# Substitutions in a minibinder against ribosomal protein bS16

The target was small ribosomal subunit protein bS16 from Mesomycoplasma hyopneumoniae.

Target sequence: MVRIRLQRMGSKFNPFYKIVVADARAPRDGRFIEALGYYNPQQKFAKVNLEKTYRWLHIGAQVTQTVRNIFSKKGVFKNFLEQKSSRA

Starting binder sequence: DIEEAERRIRRIVDRLLTEAHNALVNEMKRLGLSREERKRILSRQYNIYDKIWDAVDRLAKRMKELAAELQ

Modelled complex:
């Protein structure tokens, strides 16, 4: 089972996060399967690779609440649902 | 072994990209760039990081192929 989660990067004074797909059982600071993007909380800016993200969402990857909030602000879920509906 | 070498390479890349990010953010603060300028620069940097990870994936795949050929 795979999960899309944040992996902490940066420093105490320059925090930023990698948005990754990882095995749900893997250590939080350990290996990840694929990087989907980045989130900078100080700049309130996220960069999300939509093509990779849609592939993993289509497969059924779970999404942590923190990432869910980021994806909601970026419209990721809205666009994904529209794409899925038109293909049905 | 080749799997451990891949893990080491990925850890090194992760550290280097983290250091580069911290250095860039500090430089943007020193230069006093606007919020929009910082966002634009960060977006381009993150695109580069995405390409770097794609390249690392290709390198690891090639390393495993070569190791198999030499056996």
């Amino acid at each position: 089972m795979v999960r899309i989660r944040l992996q902490r990067m940066g420093s105490k004074f320059n925090p930023f996060y990698k948005i990754v797909v990882a095995d749900a059982r893997a250590p939080r600071d350990g290996r990840f399967i694929e990087a989907l993007g980045y989130y900078n909380p100080q700049q309130k800016f996220a960069k999300v690779n939509l093509e990779k993200t849609y592939r993993w969402l289509h497969i059924g990857a779970q999404v942590t609440q923190t990432v869910r909030n980021i994806f909601s602000k970026k419209g990721v879920f809205k666009n994904f649902l529209e794409q899925k509906s038109s293909r049905a | 072994d080749i799997e451990e070498a891949e893990r080491r390479i990925r850890r090194i890349v992760d550290r280097l990209l983290t250091e580069a990010h911290n250095a860039l953010v500090n430089e943007m603060k020193r230069l006093g760039l606007s919020r929009e300028e910082r966002k634009r620069i960060l977006s381009r940097q993150y695109n580069i990081y995405d390409k770097i990870w794609d390249a690392v994936d290709r390198l690891a795949k090639r390393m495993k192929e070569l190791a198999a050929e030499l056996q």

All structures and effects described here were predicted by computation, and none was measured in an experiment.

## The two helices of the binder

Y46→E, in helix 2 of the binder, was predicted to diminish binding, and the starting design remained the parent sequence. Neither design could be placed reliably on the target, so no particular contact explained the cost of exchanging the aromatic ring for a carboxylate.

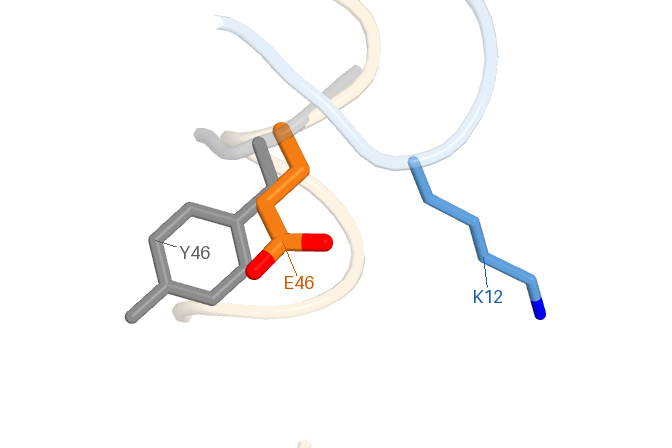
Y46→E near target K12, with the old binder overlaid on the new pose, the old side chain in gray, the new one in orange and the target residue in blue. Dashes in these pictures mark polar contacts in a single prediction; the discussion ignores those that don't recur across predictions.

With S43→N + Y46→K, both in helix 2, computed binding also went down. The binding mode was still uncertain, which left the loss without a structural explanation, and the pair was dropped.

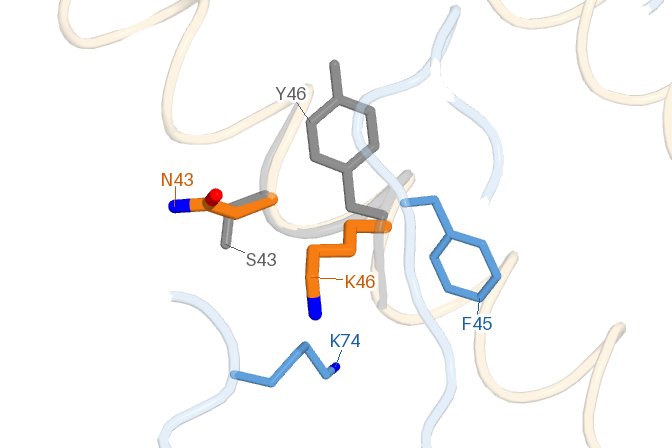
S43→N + Y46→K with target F45 and K74, the old binder overlaid on the new pose.

T18→S, in helix 1, improved the modelled interface and entered the parent sequence. The binder now adopted a well-defined position, in which S18 lay against target G10 and hydrogen-bonded to its backbone. Glycine leaves the main chain open to close approach, and serine, which lacks the methyl group of threonine, probably fitted there more easily.

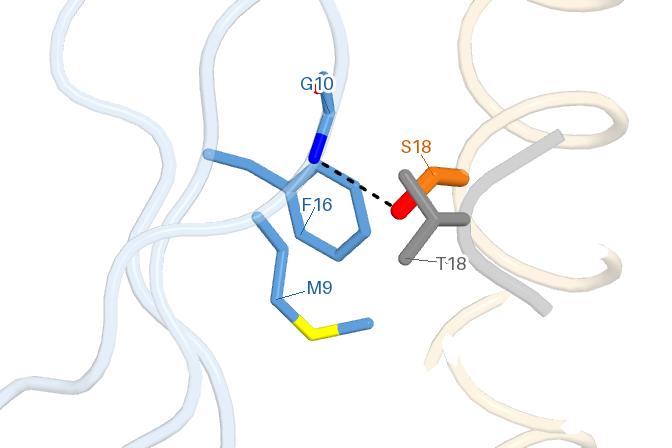
T18→S beside target M9, G10 and F16.

## The target's aromatic patch and its margins

Computed binding fell with Y46→H. In the parent sequence, binder Y46 nestled among target F16, Y38, N40, F45 and K47 and formed a hydrogen bond with N40. The histidine variant had no dependable placement, perhaps because its smaller, more polar ring covered this largely aromatic patch poorly. Tyrosine was retained.

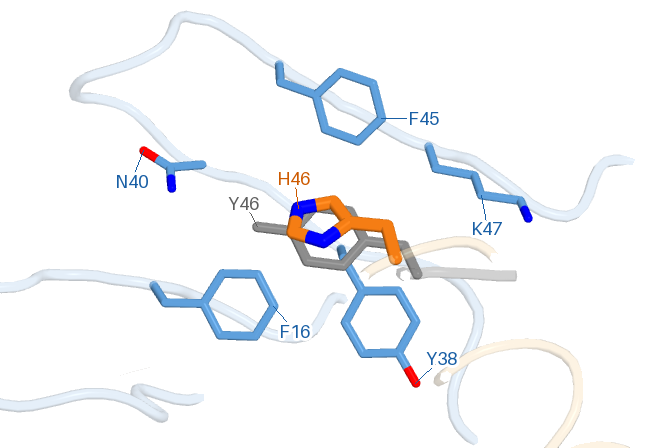
Y46→H among target F16, Y38, N40, F45 and K47.

The modelled interface deteriorated under V25→A + L42→P + D50→E, and the set was discarded. Binder V25 had rested on target N14 and binder L42 on target Q43, while binder D50 had made a hydrogen bond to target N49 and a salt bridge to target K52. Afterwards the binder's position was uncertain. Proline within helix 2 was a plausible cause, since it interrupts backbone hydrogen bonding, but its effect was not isolated.

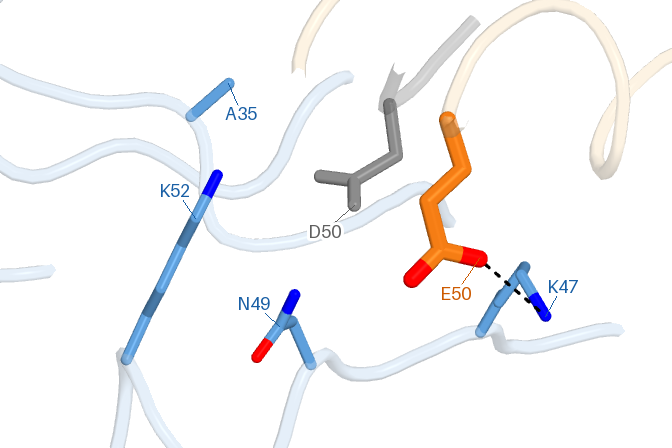
D50→E with target A35, K47, N49 and K52.

E27→T + D50→G was predicted to boost binding, and both substitutions were carried forward. Binder position 27, in helix 1, had no lasting contact with the target before or after. G50 gave up the aspartate's bonds to target N49 and K52 and only grazed target Y38. The contacts did not account for the gain, although they suggested that those polar bonds were dispensable.

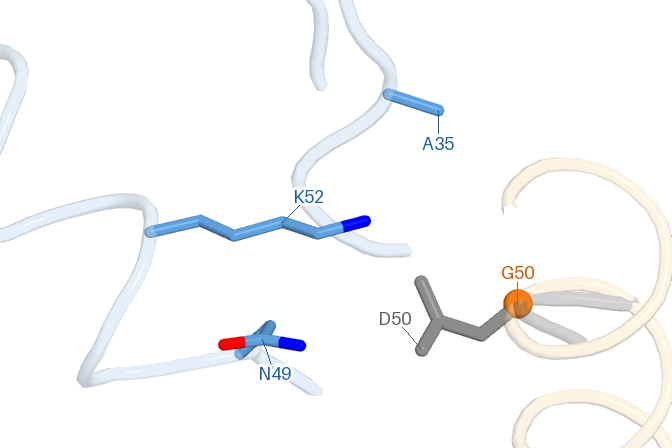
D50→G with target A35, N49 and K52.

Y46→F sent computed binding sharply down and was not kept. Phenylalanine preserved the ring that had covered the aromatic patch but lacked the hydroxyl, the likely partner of target N40, and the binder no longer settled in a clear position. Together with the histidine result, this suggested that the site preferred the whole tyrosine side chain, with its length and polar tip.

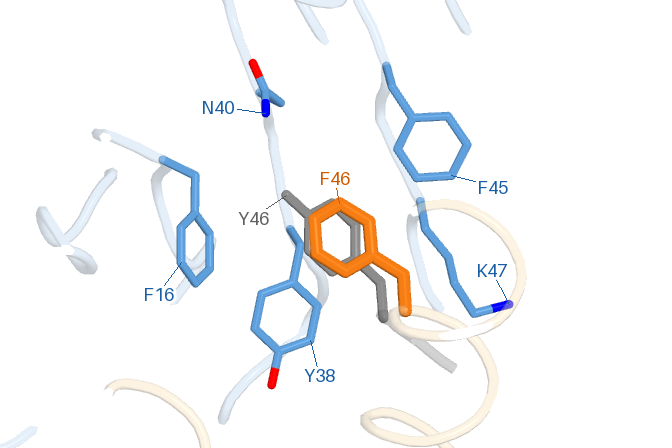
Y46→F among target F16, Y38, N40, F45 and K47.

## Helix 1 and the loop around target N14

V25→L left computed binding essentially unchanged, so valine stayed. Both side chains lay against target N14. Elsewhere, binder K29 gained a hydrogen bond to the backbone of target F13, and binder L42 met target N40. Binder Y46 and Y49 lost contact with target F16, and Y46 lost its bond to target N40. These shifts may have cancelled out, which also cautioned against attributing the value of Y46 to that bond alone.

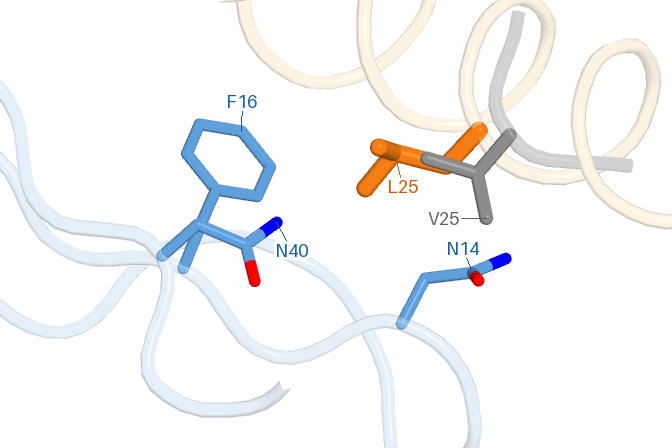
V25→L near target N14, F16 and N40.

N26→H, at the next position, diminished predicted binding and was set aside. The binder's asparagine had hydrogen-bonded to target N14, whereas histidine found no stable partner. The bulkier ring presumably could not reproduce the geometry of the small amide.

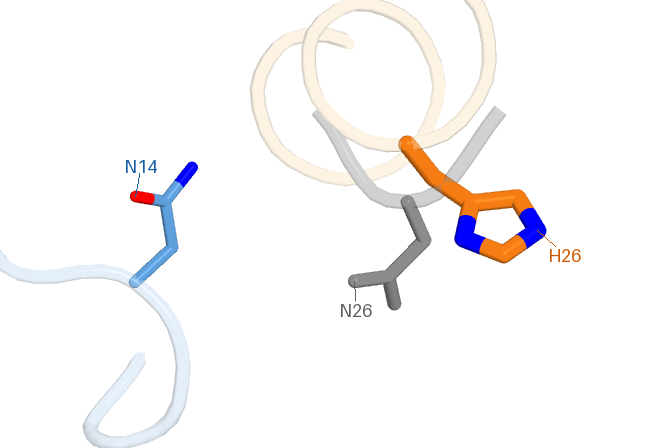
N26→H beside target N14.

With R11→N, earlier in helix 1, the modelled interface fared about the same, and the parent sequence was retained. Neither side chain engaged the target persistently, consistent with a position that contributed little to recognition.

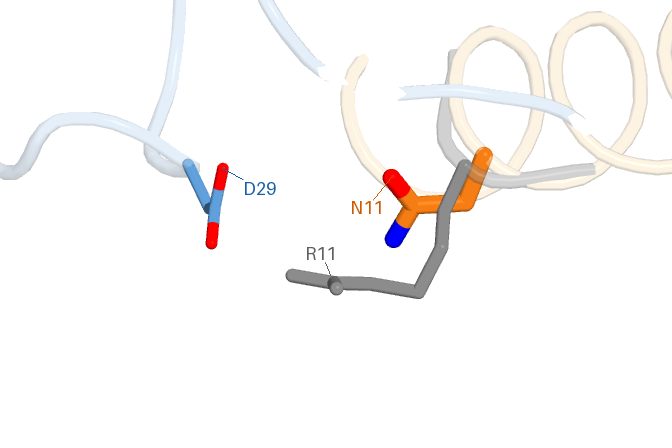
R11→N with target D29.

Computed binding went up with V25→M, which was adopted. Methionine leaned on target N14 just as valine and leucine had, so no new partner explained the difference. Its flexible, unbranched chain may have conformed better to the loop surface.

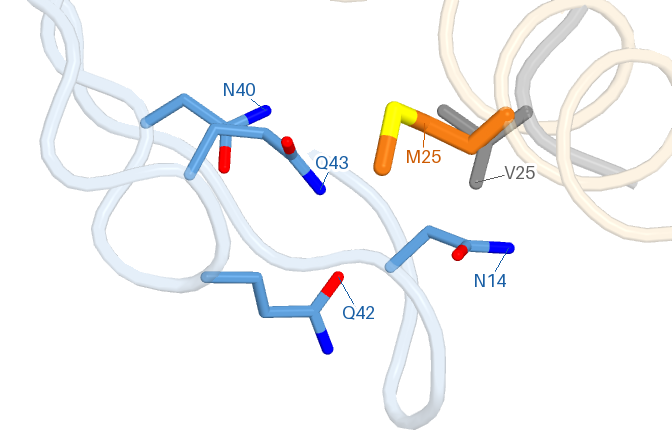
V25→M near target N14, N40, Q42 and Q43.

## The strand bearing target I33 and E34

D57→V, in helix 2, was predicted to boost binding and joined the parent sequence. The aspartate had sat close to target E34, another negative charge, while valine merely brushed target I33. Relief of repulsion was the likeliest explanation, although other contacts moved too. Binder R10 came to rest on target R31 and binder M25 on target Q43, and binder W53 shifted onto target K18, losing its contact with target A35 and its hydrogen bond to target Y38.

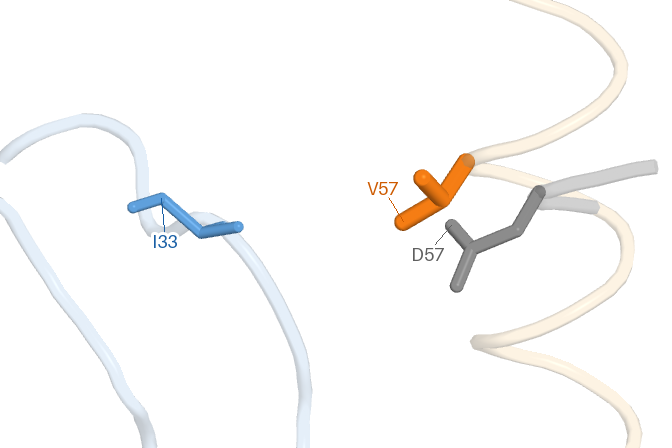
D57→V beside target I33.

## The target's G10 and Q43 loops

The modelled interface deteriorated with N22→L, in helix 1, and asparagine was kept. Binder N22 had both touched and hydrogen-bonded to target S11 and N14. Leucine, similar in size but nonpolar, kept only the packing against N14. Although binder L17 reached target M9, binder S18 lost its bond to target G10 and binder H21 disengaged from target N14. The amide thus appeared to help align helix 1 with this polar loop.

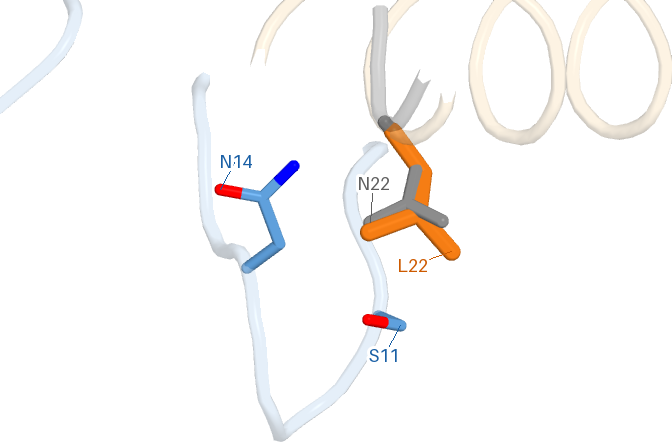
N22→L with target S11 and N14.

D14→E + L42→F lowered computed binding and was not carried forward. Binder E14 preserved the salt bridge to target K18 and added contact with target M9, and F42 lay on target Q43 and F45 as leucine had. Binder M25 also reached target Q42. However, binder H21 lost its hydrogen bonds to target N40 and the N14 backbone, and binder N22 no longer rested on target S11. Either larger side chain might have nudged the helices out of their former fit.

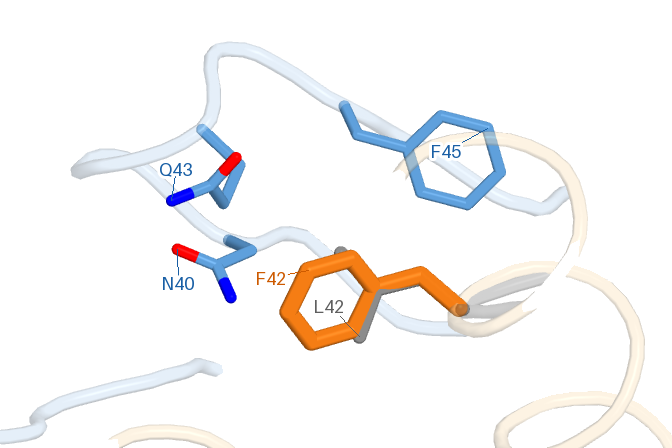
L42→F near target N40, Q43 and F45.

E6→D + S18→T + N26→Y, all in helix 1, was predicted to diminish binding, and the parent sequence stood. D6 kept the salt bridge to target R31 without the packing of the longer glutamate. T18 still touched target G10 but did not bond to its backbone, and Y26 lost the link to target N14. Binder H21 also lost contacts with target N14 and N40, while binder W53 regained target A35 and Y38. The result agreed with the earlier single substitutions at positions 18 and 26, though the cost could not be apportioned.

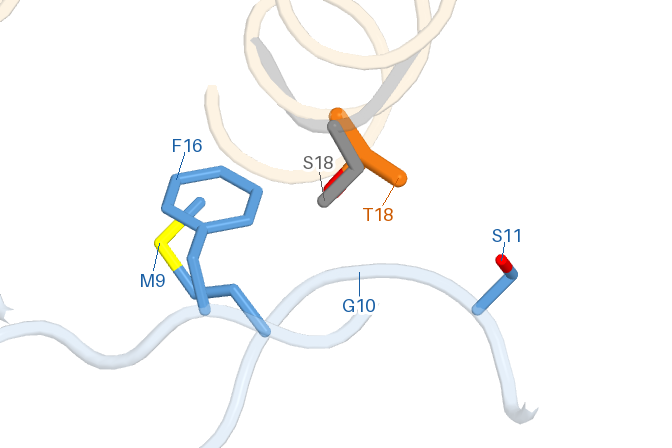
S18→T beside target M9, G10, S11 and F16.

For M25→Q + R38→N, computed binding went down, and neither was retained. Binder Q25 stayed on target N14 and traded packing against target Q43 for hydrogen bonds to target N40 and Q42. Binder N38, like the arginine, touched and bonded to target Q43. Binder K29 and L42 gained contacts, but S18 lost its packing on target G10 and binder H21 its bonds to target N14 and N40. The new hydrogen bonds may not have repaid the cost of removing water from a polar side chain.

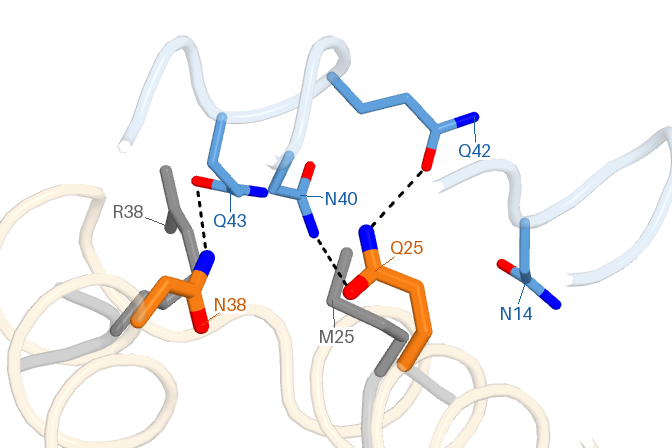
M25→Q + R38→N with target N14, N40, Q42 and Q43.

## The surface around target K18, R31 and F32

N47→A + W53→F + K64→Y, all in helix 2, made the modelled interface deteriorate markedly and was rejected. Binder position 47 only skimmed target K47 in either form. F53 kept the tryptophan's contacts with target K18 and F32 and added A35, while Y64 removed a positive charge near target R31 without finding a partner. Binder R10 slipped off target R31. These modest shifts did not explain so large a loss, although the broad indole of W53 may have covered the surface better.

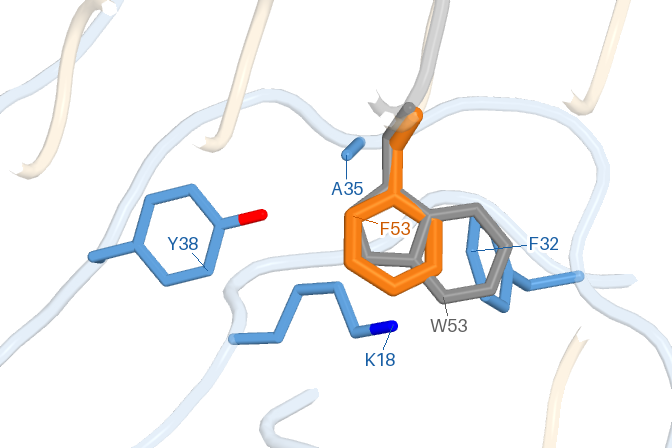
W53→F among target K18, F32, A35 and Y38.

Computed binding dropped steeply with D14→L + L42→I, which was also discarded. Binder L14 touched target M9 but could not replace the salt bridge to target K18, while I42 kept the leucine's partners, target Q43 and F45. Binder N47 gained a hydrogen bond to target K47, but binder R10 left target R31 and binder H21 lost its bonds to target N14 and N40. An uncompensated lysine was a plausible cause, though β-branched isoleucine could also have suited the helix less well.

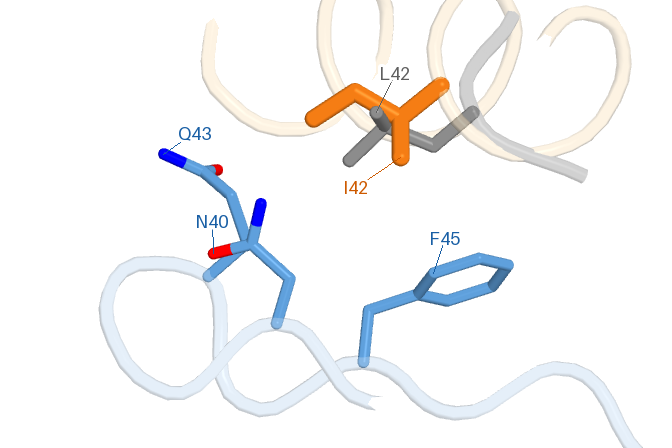
L42→I near target N40, Q43 and F45.

R10→F + K29→R + Y49→F improved the modelled interface, and all three were adopted. Binder R10 had pressed a positive charge against target R31, whereas F10 lay on both R31 and F32, an arrangement suited to cation–π and aromatic interactions. Binder R29 preserved the hydrogen bond to target N14. F49 stayed on target F16 and Y38 and added a hydrogen bond from its own backbone to Y38. Binder R7 gained packing on target D29 and R31 and a salt bridge to D29. No single substitution could be credited. Binder H21 again lost its bonds to target N14 and N40, so that loss alone was unlikely to explain the earlier declines.

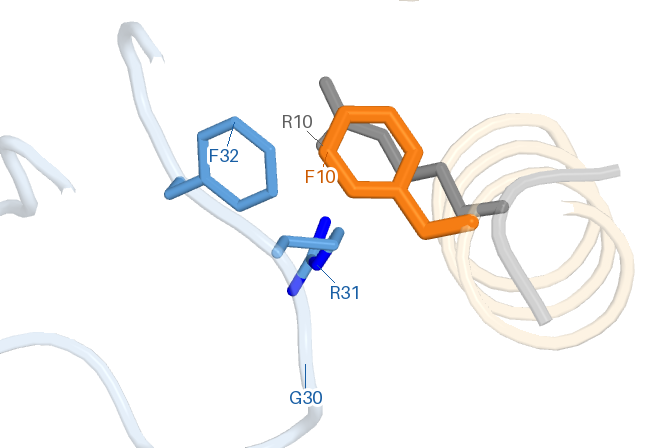
R10→F with target G30, R31 and F32.

## The interface as a whole

This variant was the best design overall, with a confidently modelled interface and far better predicted binding than the start. It carried R10→F + T18→S + V25→M + E27→T + K29→R + Y49→F + D50→G + D57→V.

Final binder sequence: DIEEAERRIFRIVDRLLSEAHNALMNTMRRLGLSREERKRILSRQYNIFGKIWDAVVRLAKRMKELAAELQ

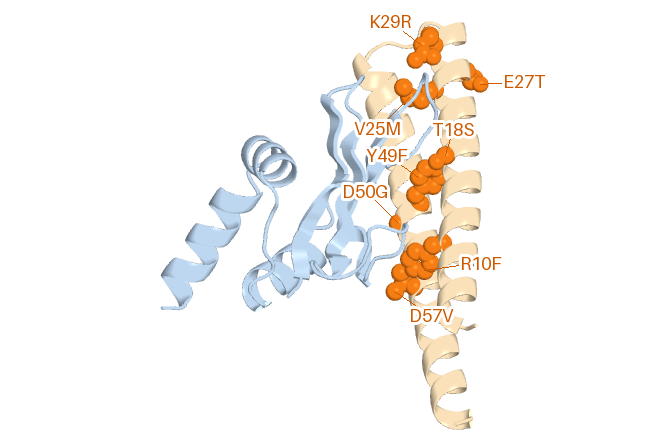
The final complex, with the target in pale blue, the binder in pale orange and the side chains that differ from the start as orange spheres.

Along the target loop from G10 to N14, the predictions favored small hydrogen-bonding side chains on the binder, namely S18, N22 and N26, beside a flexible, nonpolar M25. On the target's aromatic patch they favored tyrosine at binder position 46 over every alternative tried, flanked by L42 and an aromatic ring at 49. Around target K18, R31 and F32, the preferred design offered D14 and E6 for salt bridges and F10 and W53 for packing, although the evidence for these, as for positions 42 and 49, came only from combined substitutions.

The predictions disfavored bulkier or nonpolar replacements for the binder's loop-facing serine and asparagines, and an acid at position 57 near target E34. Less directly, they argued against proline within helix 2, a positive charge at position 10 and leaving target K18 without an acidic partner. Overall, they favored side chains matched in size and charge to the local surface over the mere addition of contacts.